The target is a PD-(D/E)XK nuclease family protein from Liberibacter.

Target sequence, which may be a single domain: MFYKKHILVSGRIDQISISQKNIFIFEYKTHHHVPEEIECIPSSHIAQLSIYEKILKDSYPDKSLTCLLIYVSQPKIFIIPQDKLNKAFAEIETTIS

Starting nanobody, numbered sequentially along the chain: QVQLVESGGSLVQPGGSLRLSCAASGRTDSLLVMGWFRQAPGKEREFVAAIILGTGPTNYADSAKGRFTLSRDNTKNTVYLQMNSLKPDDTAVYYCAADRPAGYIQNSDEYRYWGQGTQVTVSS

Structure prediction before any mutation:
Amino acid sequence: MFYKKHILVSGRIDQISISQKNIFIFEYKTHHHVPEEIECIPSSHIAQLSIYEKILKDSYPDKSLTCLLIYVSQPKIFIIPQDKLNKAFAEIETTIS
Amino acid sequence: QVQLVESGGSLVQPGGSLRLSCAASGRTDSLLVMGWFRQAPGKEREFVAAIILGTGPTNYADSAKGRFTLSRDNTKNTVYLQMNSLKPDDTAVYYCAADRPAGYIQNSDEYRYWGQGTQVTVSS
């Protein structure tokens, strides 16, 4: 079973695709300066994805989650690894606790 | 532990079409992305197209947009590259690649598993 939600492109658009085994979280950026490498991605862009990933992981513990960051101007597609998502979320928790 | 087998490379006239296939076997449950790179003699290997397994988003190099279409057979871990309006500049060895990239999916360094390559020659 497959679930897809489209949001209009206006700079930052979130899209979620849910199937039987997988969840894909798409974050679209219209940023003119596109990172060359994953280490160059602004921390705020990863932080945004980490929040979505945490919420969905708690709701769907049996599904595999994949977070994609898409810079639409080229386009460039990055798959954000779990360790970067975990680090970003831990930093958010520290700030609000 | 993953084997990739390409097929479909051939000699074709400019403006012609070819369909490449890449079948993945072995421990394919760890794969997230399958795609195609190509290498012409004396040039660096360059990205052509890739597909995210599962929901199926595709990404194309500028040289492929509008002419090439990447698709997937869900039941066999096989991807197809339909190449239309072929030009002499498309002459290259086409390699299938697959892995679970942790970064930019057009970067060939993100892929551990590669096929042997299939030759595409576009010549008048």

Every structure and binding outcome here is computed, and none is measured.

## Design 1: N59G and G103P

We begin with two binder mutations, N59G in CDR2 and G103P in CDR3. The starting nanobody cannot be placed reliably on the target, so neither residue has known contacts. Following these mutations, the complex is predicted to be less stable. The pose remains uncertain and offers no explanation, so we keep the starting design.

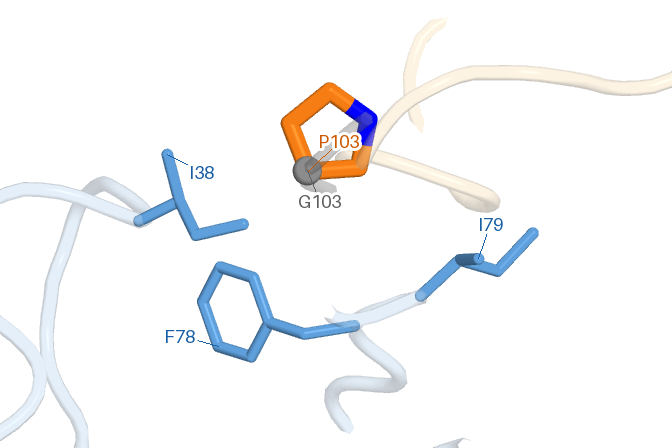
G103P near target I38, F78 and I79, with the old side chain in gray, the new one in orange and target residues in blue. These views use one predicted model apiece and draw its polar contacts as dashes; only those that persist from model to model count as bonds in the text.

## Design 2: P101K

Next, P101K replaces a CDR3 proline whose contacts are also unknown. The predicted interaction with the target suffers. Again there is no trustworthy pose to tell us why, and the starting design remains the running best.

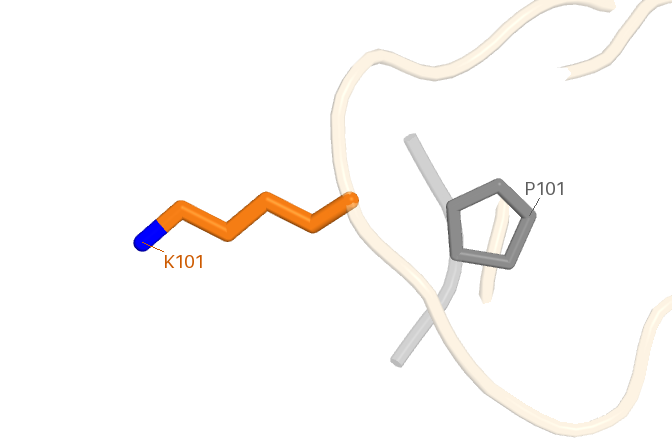
P101K, with the old binder laid onto the new pose and no target residue close enough to draw.

## Design 3: A102G

One position along, A102G removes a methyl group from CDR3, which still has no defined contacts. Grafting it onto the running best improves the modelled grip on the target. Now we have a credible pose, with G102 grazing target I38, I79 and P81. Glycine may let the loop bend or approach the target in a way alanine cannot. We carry A102G forward.

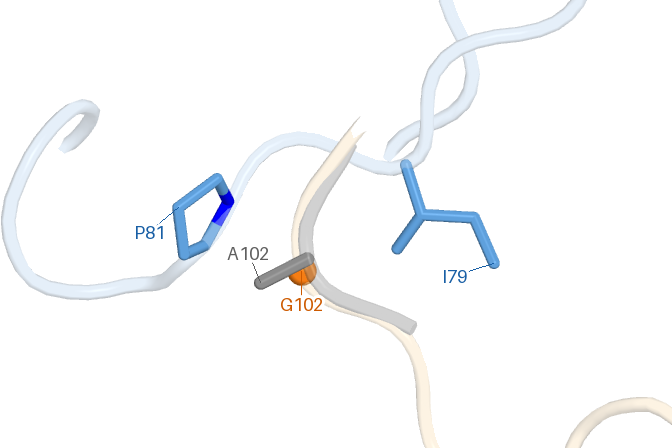
A102G with target I79 and P81.

## Design 4: L53F

L53F enlarges a CDR2 leucine that just brushes target F24. It seems to leave predicted affinity intact. The phenylalanine also only brushes F24, so the extra bulk probably finds little to engage. We keep the leucine.

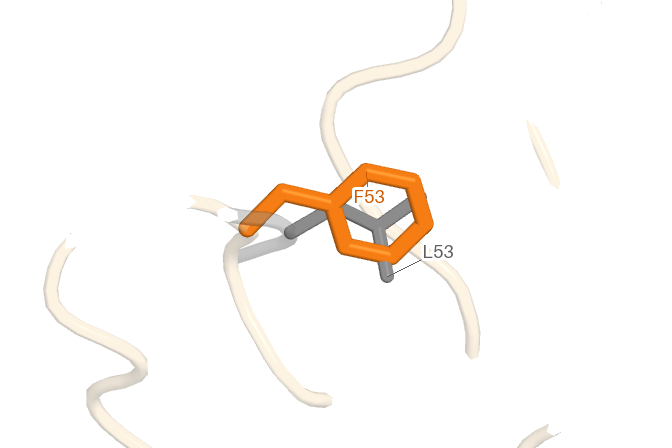
L53F, with no target residue close enough to draw.

## Design 5: P57L

Also in CDR2, P57L replaces a proline resting against target F26, L68 and I77, all hydrophobic strand residues. With this mutation, the predicted association improves greatly. The leucine retains only the I77 contact, so the contacts do not explain the gain. Perhaps removing proline's backbone constraint lets CDR2 settle more comfortably. P57L joins A102G in the running best.

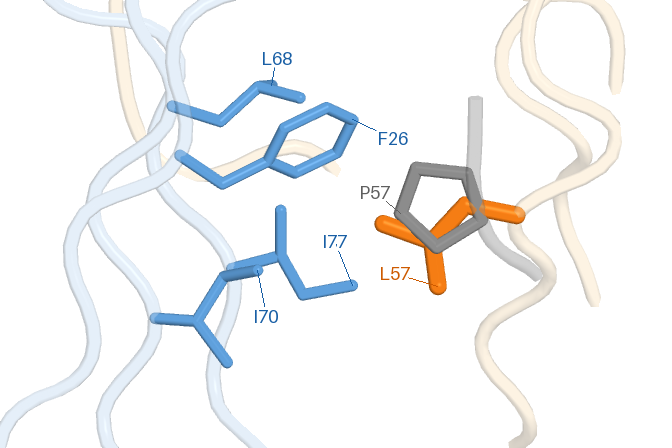
P57L with target F26, L68, I70 and I77.

## Design 6: I105V

Back in CDR3, I105V shortens a side chain that lies against target I77 and I79. The backbone here also hydrogen bonds to the backbone of I77. Following the mutation, the modelled complex is much less stable. Valine keeps the same partners and the hydrogen bond, but with one carbon fewer it probably fills the space less snugly. Isoleucine stays.

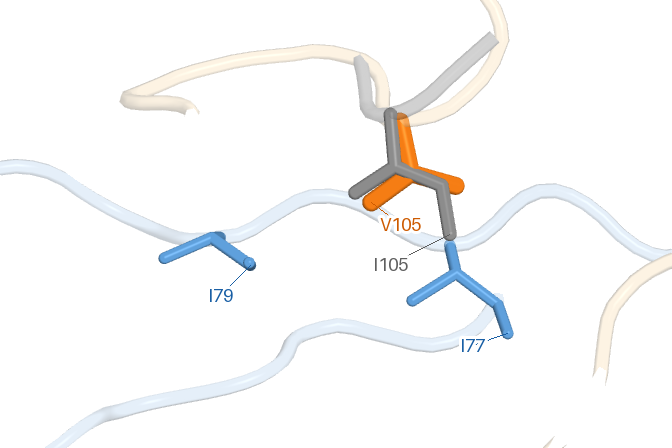
I105V with target I77 and I79.

## Design 7: T55V and I105V

Now we pair I105V with T55V in CDR2, where the threonine sits against target F24 and F26. The predicted interaction suffers, though less than with I105V alone. Both valines keep their predecessors' contacts. The smaller loss hints that T55V helps, plausibly because a methyl suits those aromatic rings better than a hydroxyl does. The pair is not kept.

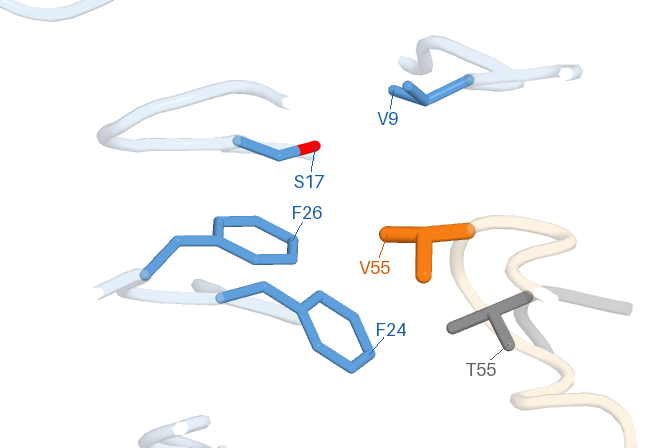
T55V with target V9, S17, F24 and F26.

## Design 8: P101K

We return to P101K, now in a binder whose proline rests on target I79. Grafting it onto the running best leaves the modelled grip about the same.

The lysine only skims target P81, while binder V33 and I52 close in on I79. Binder L32 loses target F24, and binder N59 and K65 lose hydrogen bonds to the backbone of target P75 and Q74, respectively. These changes may roughly cancel. We keep proline, noting that the same mutation can fare differently in different backgrounds.

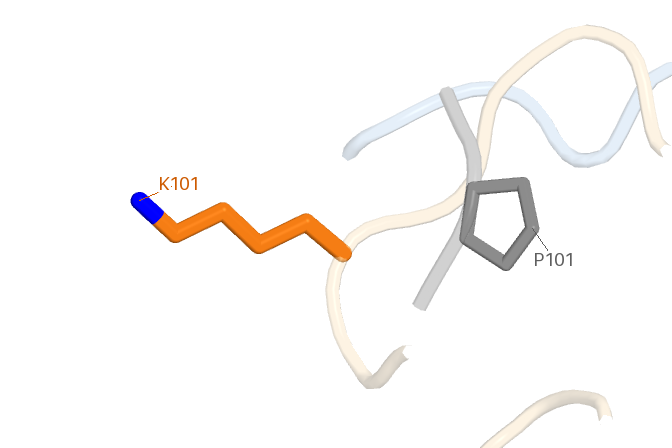
P101K, with the old binder superposed on the new pose and no target residue near enough to show.

## Design 9: L32W and V33G

In CDR1, L32W enlarges a residue touching target F24, T66 and I79, while V33G strips a side chain that grazes I79. Together they seem to diminish predicted affinity sharply, and the pose becomes unreliable. Tryptophan may crowd the interface, or glycine may leave the loop unsupported; we cannot separate the two. Both are dropped.

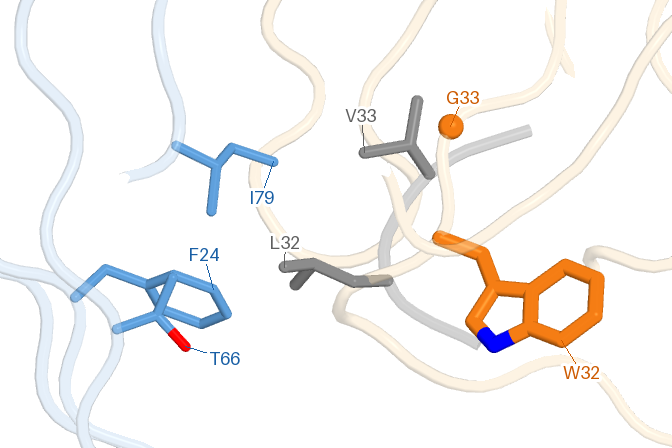
L32W and V33G with target F24, T66 and I79.

## Design 10: Y104K

Y104K replaces a CDR3 tyrosine lying against target K76 and F78. With it, the predicted association deteriorates severely, and the binder can no longer be placed with confidence. An aromatic ring suits both F78 and the hydrocarbon stem of K76. Lysine gives up that flat surface and may bring like charges together. Tyrosine stays.

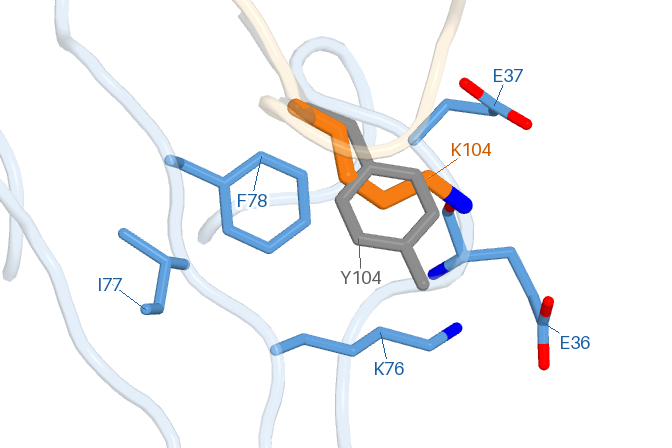
Y104K with target E36, E37, K76, I77 and F78.

## Design 11: V33N and G102D

Here we combine V33N in CDR1 with G102D in CDR3. Both old residues lightly touch target I79, and the glycine also skims I38 and P81. Following these mutations, the complex is predicted to be far less stable.

N33 still grazes I79, D102 presses against I79 and P81, and binder P101 loses its hold on I79. Polar groups, especially a charged one, are probably costly against this greasy surface, although either mutation could be responsible. Neither is kept.

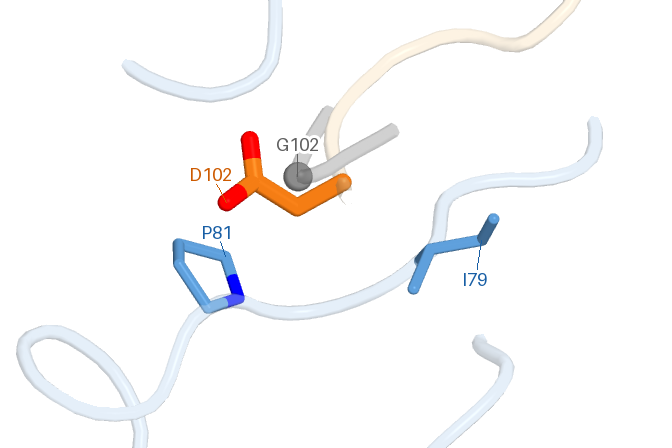
G102D with target I79 and P81.

## Design 12: G103M and Y104W

G103M and Y104W enlarge neighbors in CDR3. The glycine makes a backbone-to-backbone hydrogen bond with target I79, and the tyrosine covers K76 and F78. The predicted interaction suffers badly, leaving no dependable pose. Backbone pairing needs a close approach, which either larger side chain might obstruct. The running best stands.

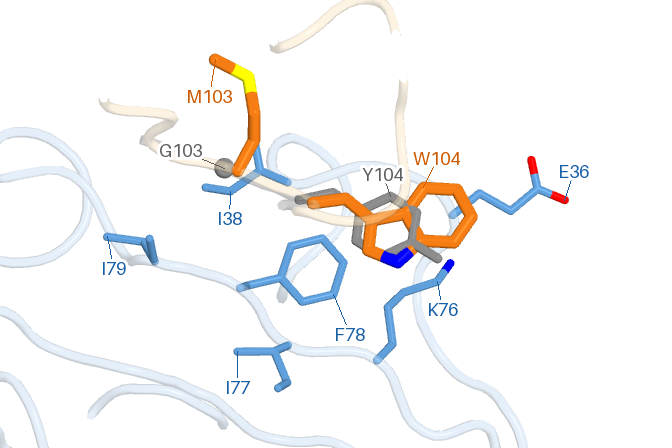
G103M and Y104W with target E36, I38 and K76 through I79.

## Design 13: G103A and Q106Y

G103A adds just a methyl to that hydrogen-bonding glycine, and comes with Q106Y, at a CDR3 residue that brushes target P75. Grafting the pair onto the running best greatly loosens its modelled grip.

A103 touches target I38 and P81 but lacks the hydrogen bond to I79. Y106 lies against target K76 and bonds to the backbone of I77, and binder L57 reaches target I70. Meanwhile, binder I105 loses both its backbone bond and its packing with I77. The new contacts apparently cannot replace the backbone pairing, whichever mutation disrupts it. We discard both.

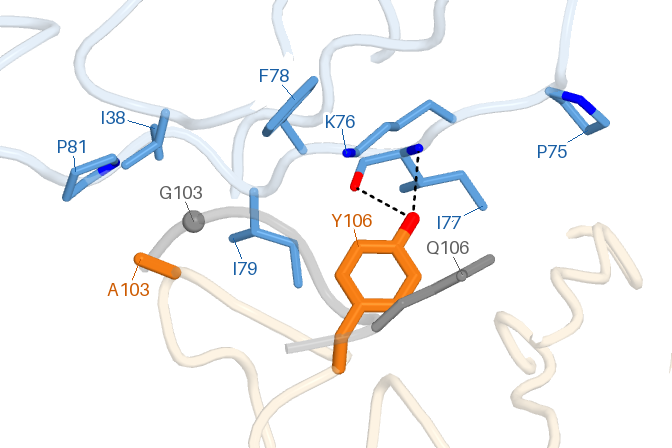
G103A and Q106Y with target I38, P75 through I79, and P81.

## Design 14: T55I

T55I puts a larger, nonpolar side chain in place of the CDR2 threonine against target F24 and F26. It seems to diminish predicted affinity. Isoleucine touches the same rings, so the contacts alone give no reason. Since valine appeared helpful, the space may suit something no bigger than threonine. The mutation is not kept.

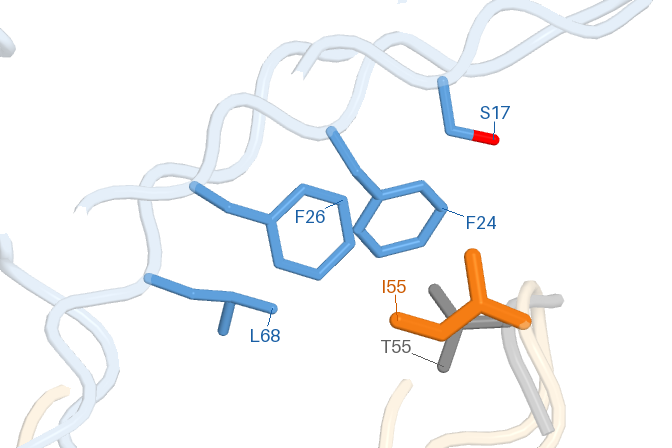
T55I with target S17, F24, F26 and L68.

## Design 15: I52L and G103N

I52L reshapes a CDR2 side chain resting on target L68, while G103N replaces the glycine bonded to the backbone of target I79. With these, the predicted association deteriorates sharply, and the pose is uncertain. Every design replacing G103 has fared worse, suggesting little room there, but each carries a second mutation. The running best is unchanged.

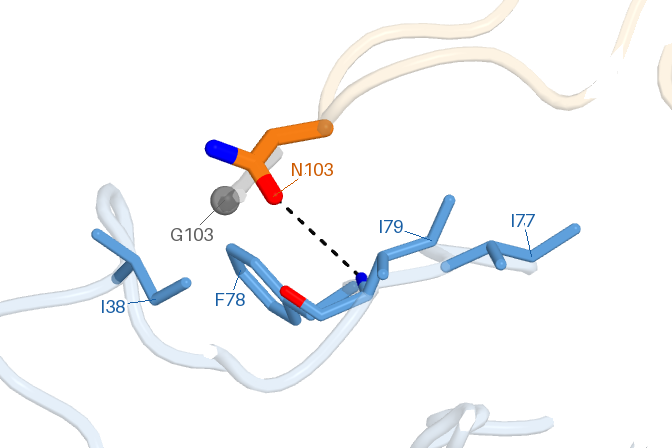
G103N with target I38, I77, F78 and I79.

## Design 16: L32V and T55V

Now L32V shortens the CDR1 leucine touching target F24, T66 and I79, and T55V returns at the position facing F24 and F26. Following these mutations, the modelled complex is more stable.

V32 keeps only F24, and V55 keeps both rings. Binder I52 now reaches F24 too, while binder R100 gains hydrogen bonds to target T66 and the backbone of L65. The smaller residue at 32 may make room for R100 while V55 improves the nonpolar fit, but the credit belongs to the pair. We carry both forward.

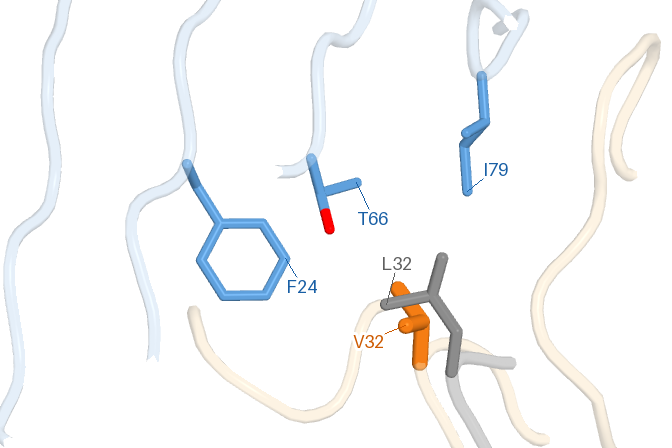
L32V with target F24, T66 and I79.

## Design 17: G54K and I105V

G54K adds a long, charged side chain where CDR2 skims target F24. With it comes I105V, at the residue against target I77 and I79. The predicted interaction suffers heavily.

V105 keeps its contacts, K54 leans on F24, and binder L57 gains target I70. However, binder I52 and V55 lose F24, and R100 loses its bond to the backbone of target L65. Lysine may displace better partners for F24, though I105V probably shares the blame. Neither is kept.

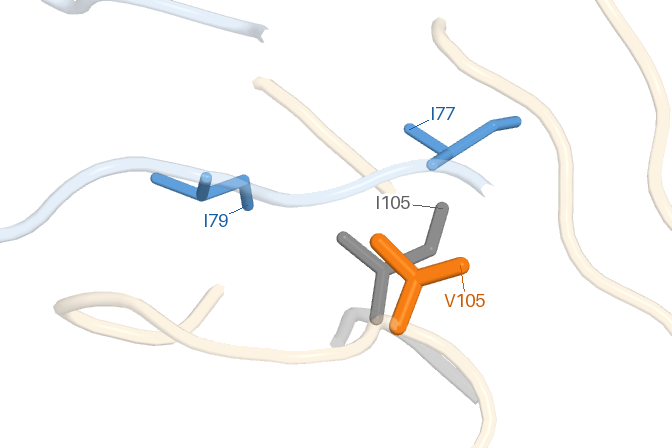
I105V with target I77 and I79.

## Design 18: I105V

We now take I105V alone in this newer background, where the isoleucine still meets target I77 and I79. Grafting it onto the running best loosens the modelled grip. The contacts and backbone bond survive, again pointing to a poorer fill by valine. The loss is smaller than in design 17, suggesting G54K has a cost of its own. Isoleucine stays.

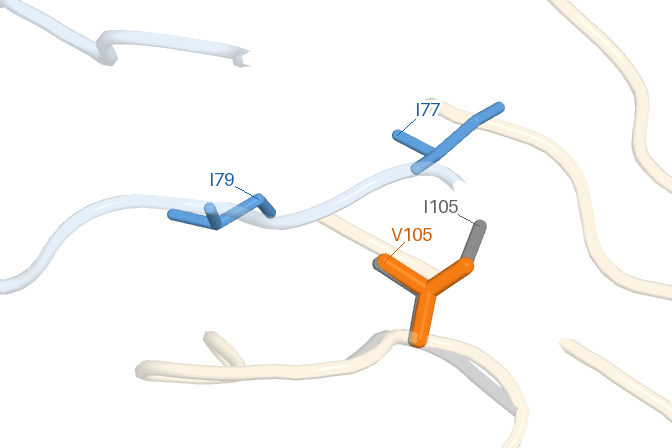
I105V with target I77 and I79.

## Design 19: P101Y

P101Y puts an aromatic ring in place of the CDR3 proline on target I79. It seems to diminish predicted affinity greatly.

The tyrosine only grazes target I79 and P81. Binder V33 gains packing with I79, but V32 and I52 lose target F24, and framework K65 loses its bond to the backbone of target Q74. The rigid ring may shift the binder in a way that flexible lysine, tolerated in design 8, need not. We keep proline.

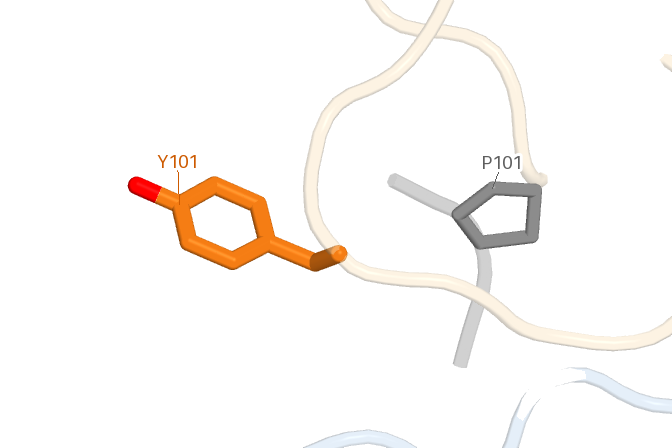
P101Y, with the old binder laid onto the new pose and no target residue close enough to draw.

## What this target wants

The best overall is design 16, carrying L32V, T55V, P57L and A102G. It has a confident pose and is predicted to bind far better than the starting nanobody.

Its sequence is: QVQLVESGGSLVQPGGSLRLSCAASGRTDSLVVMGWFRQAPGKEREFVAAIILGVGLTNYADSAKGRFTLSRDNTKNTVYLQMNSLKPDDTAVYYCAADRPGGYIQNSDEYRYWGQGTQVTVSS

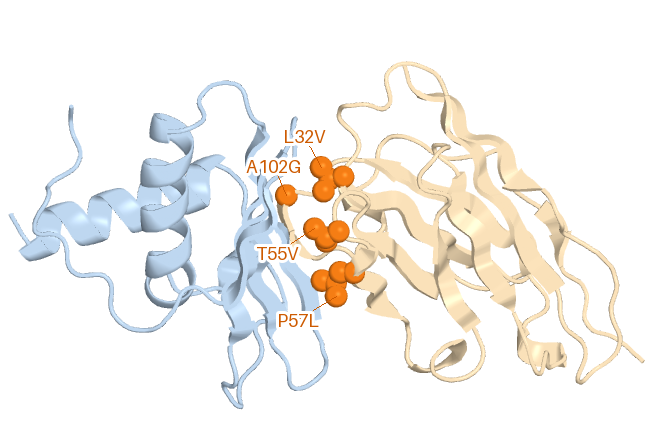
The whole final complex, with the target in pale blue, the binder in pale orange and side chains that differ from the start as orange spheres.

The predictions favor a CDR3 that runs alongside the target's strand, with binder G103 and I105 pairing backbone to backbone with target I79 and I77. They favor glycine at 102 and probably 103, tyrosine at 104 against target K76 and F78, and the full length of isoleucine at 105. Proline at 101 adds packing on I79, and neither replacement improves on it.

On the neighboring hydrophobic surface, they favor modest aliphatic side chains. Binder V32, I52 and V55 gather around target F24, with I52 also reaching L68 and V55 reaching F26. Binder L57, preferred to proline, joins N59 against target I77. Polar support comes from binder R100, bonding to target T66 and the L65 backbone, and from binder K65, bonding to the Q74 backbone.

The predictions argue against shortening binder I105, lysine at 104, tyrosine at 101 and isoleucine at 55. Less certainly, since the mutations come in pairs, they discourage extra bulk at 32 or 103 and charge at 54 or 102. Above all, they favor side chains that fit closely while leaving the backbone pairing undisturbed.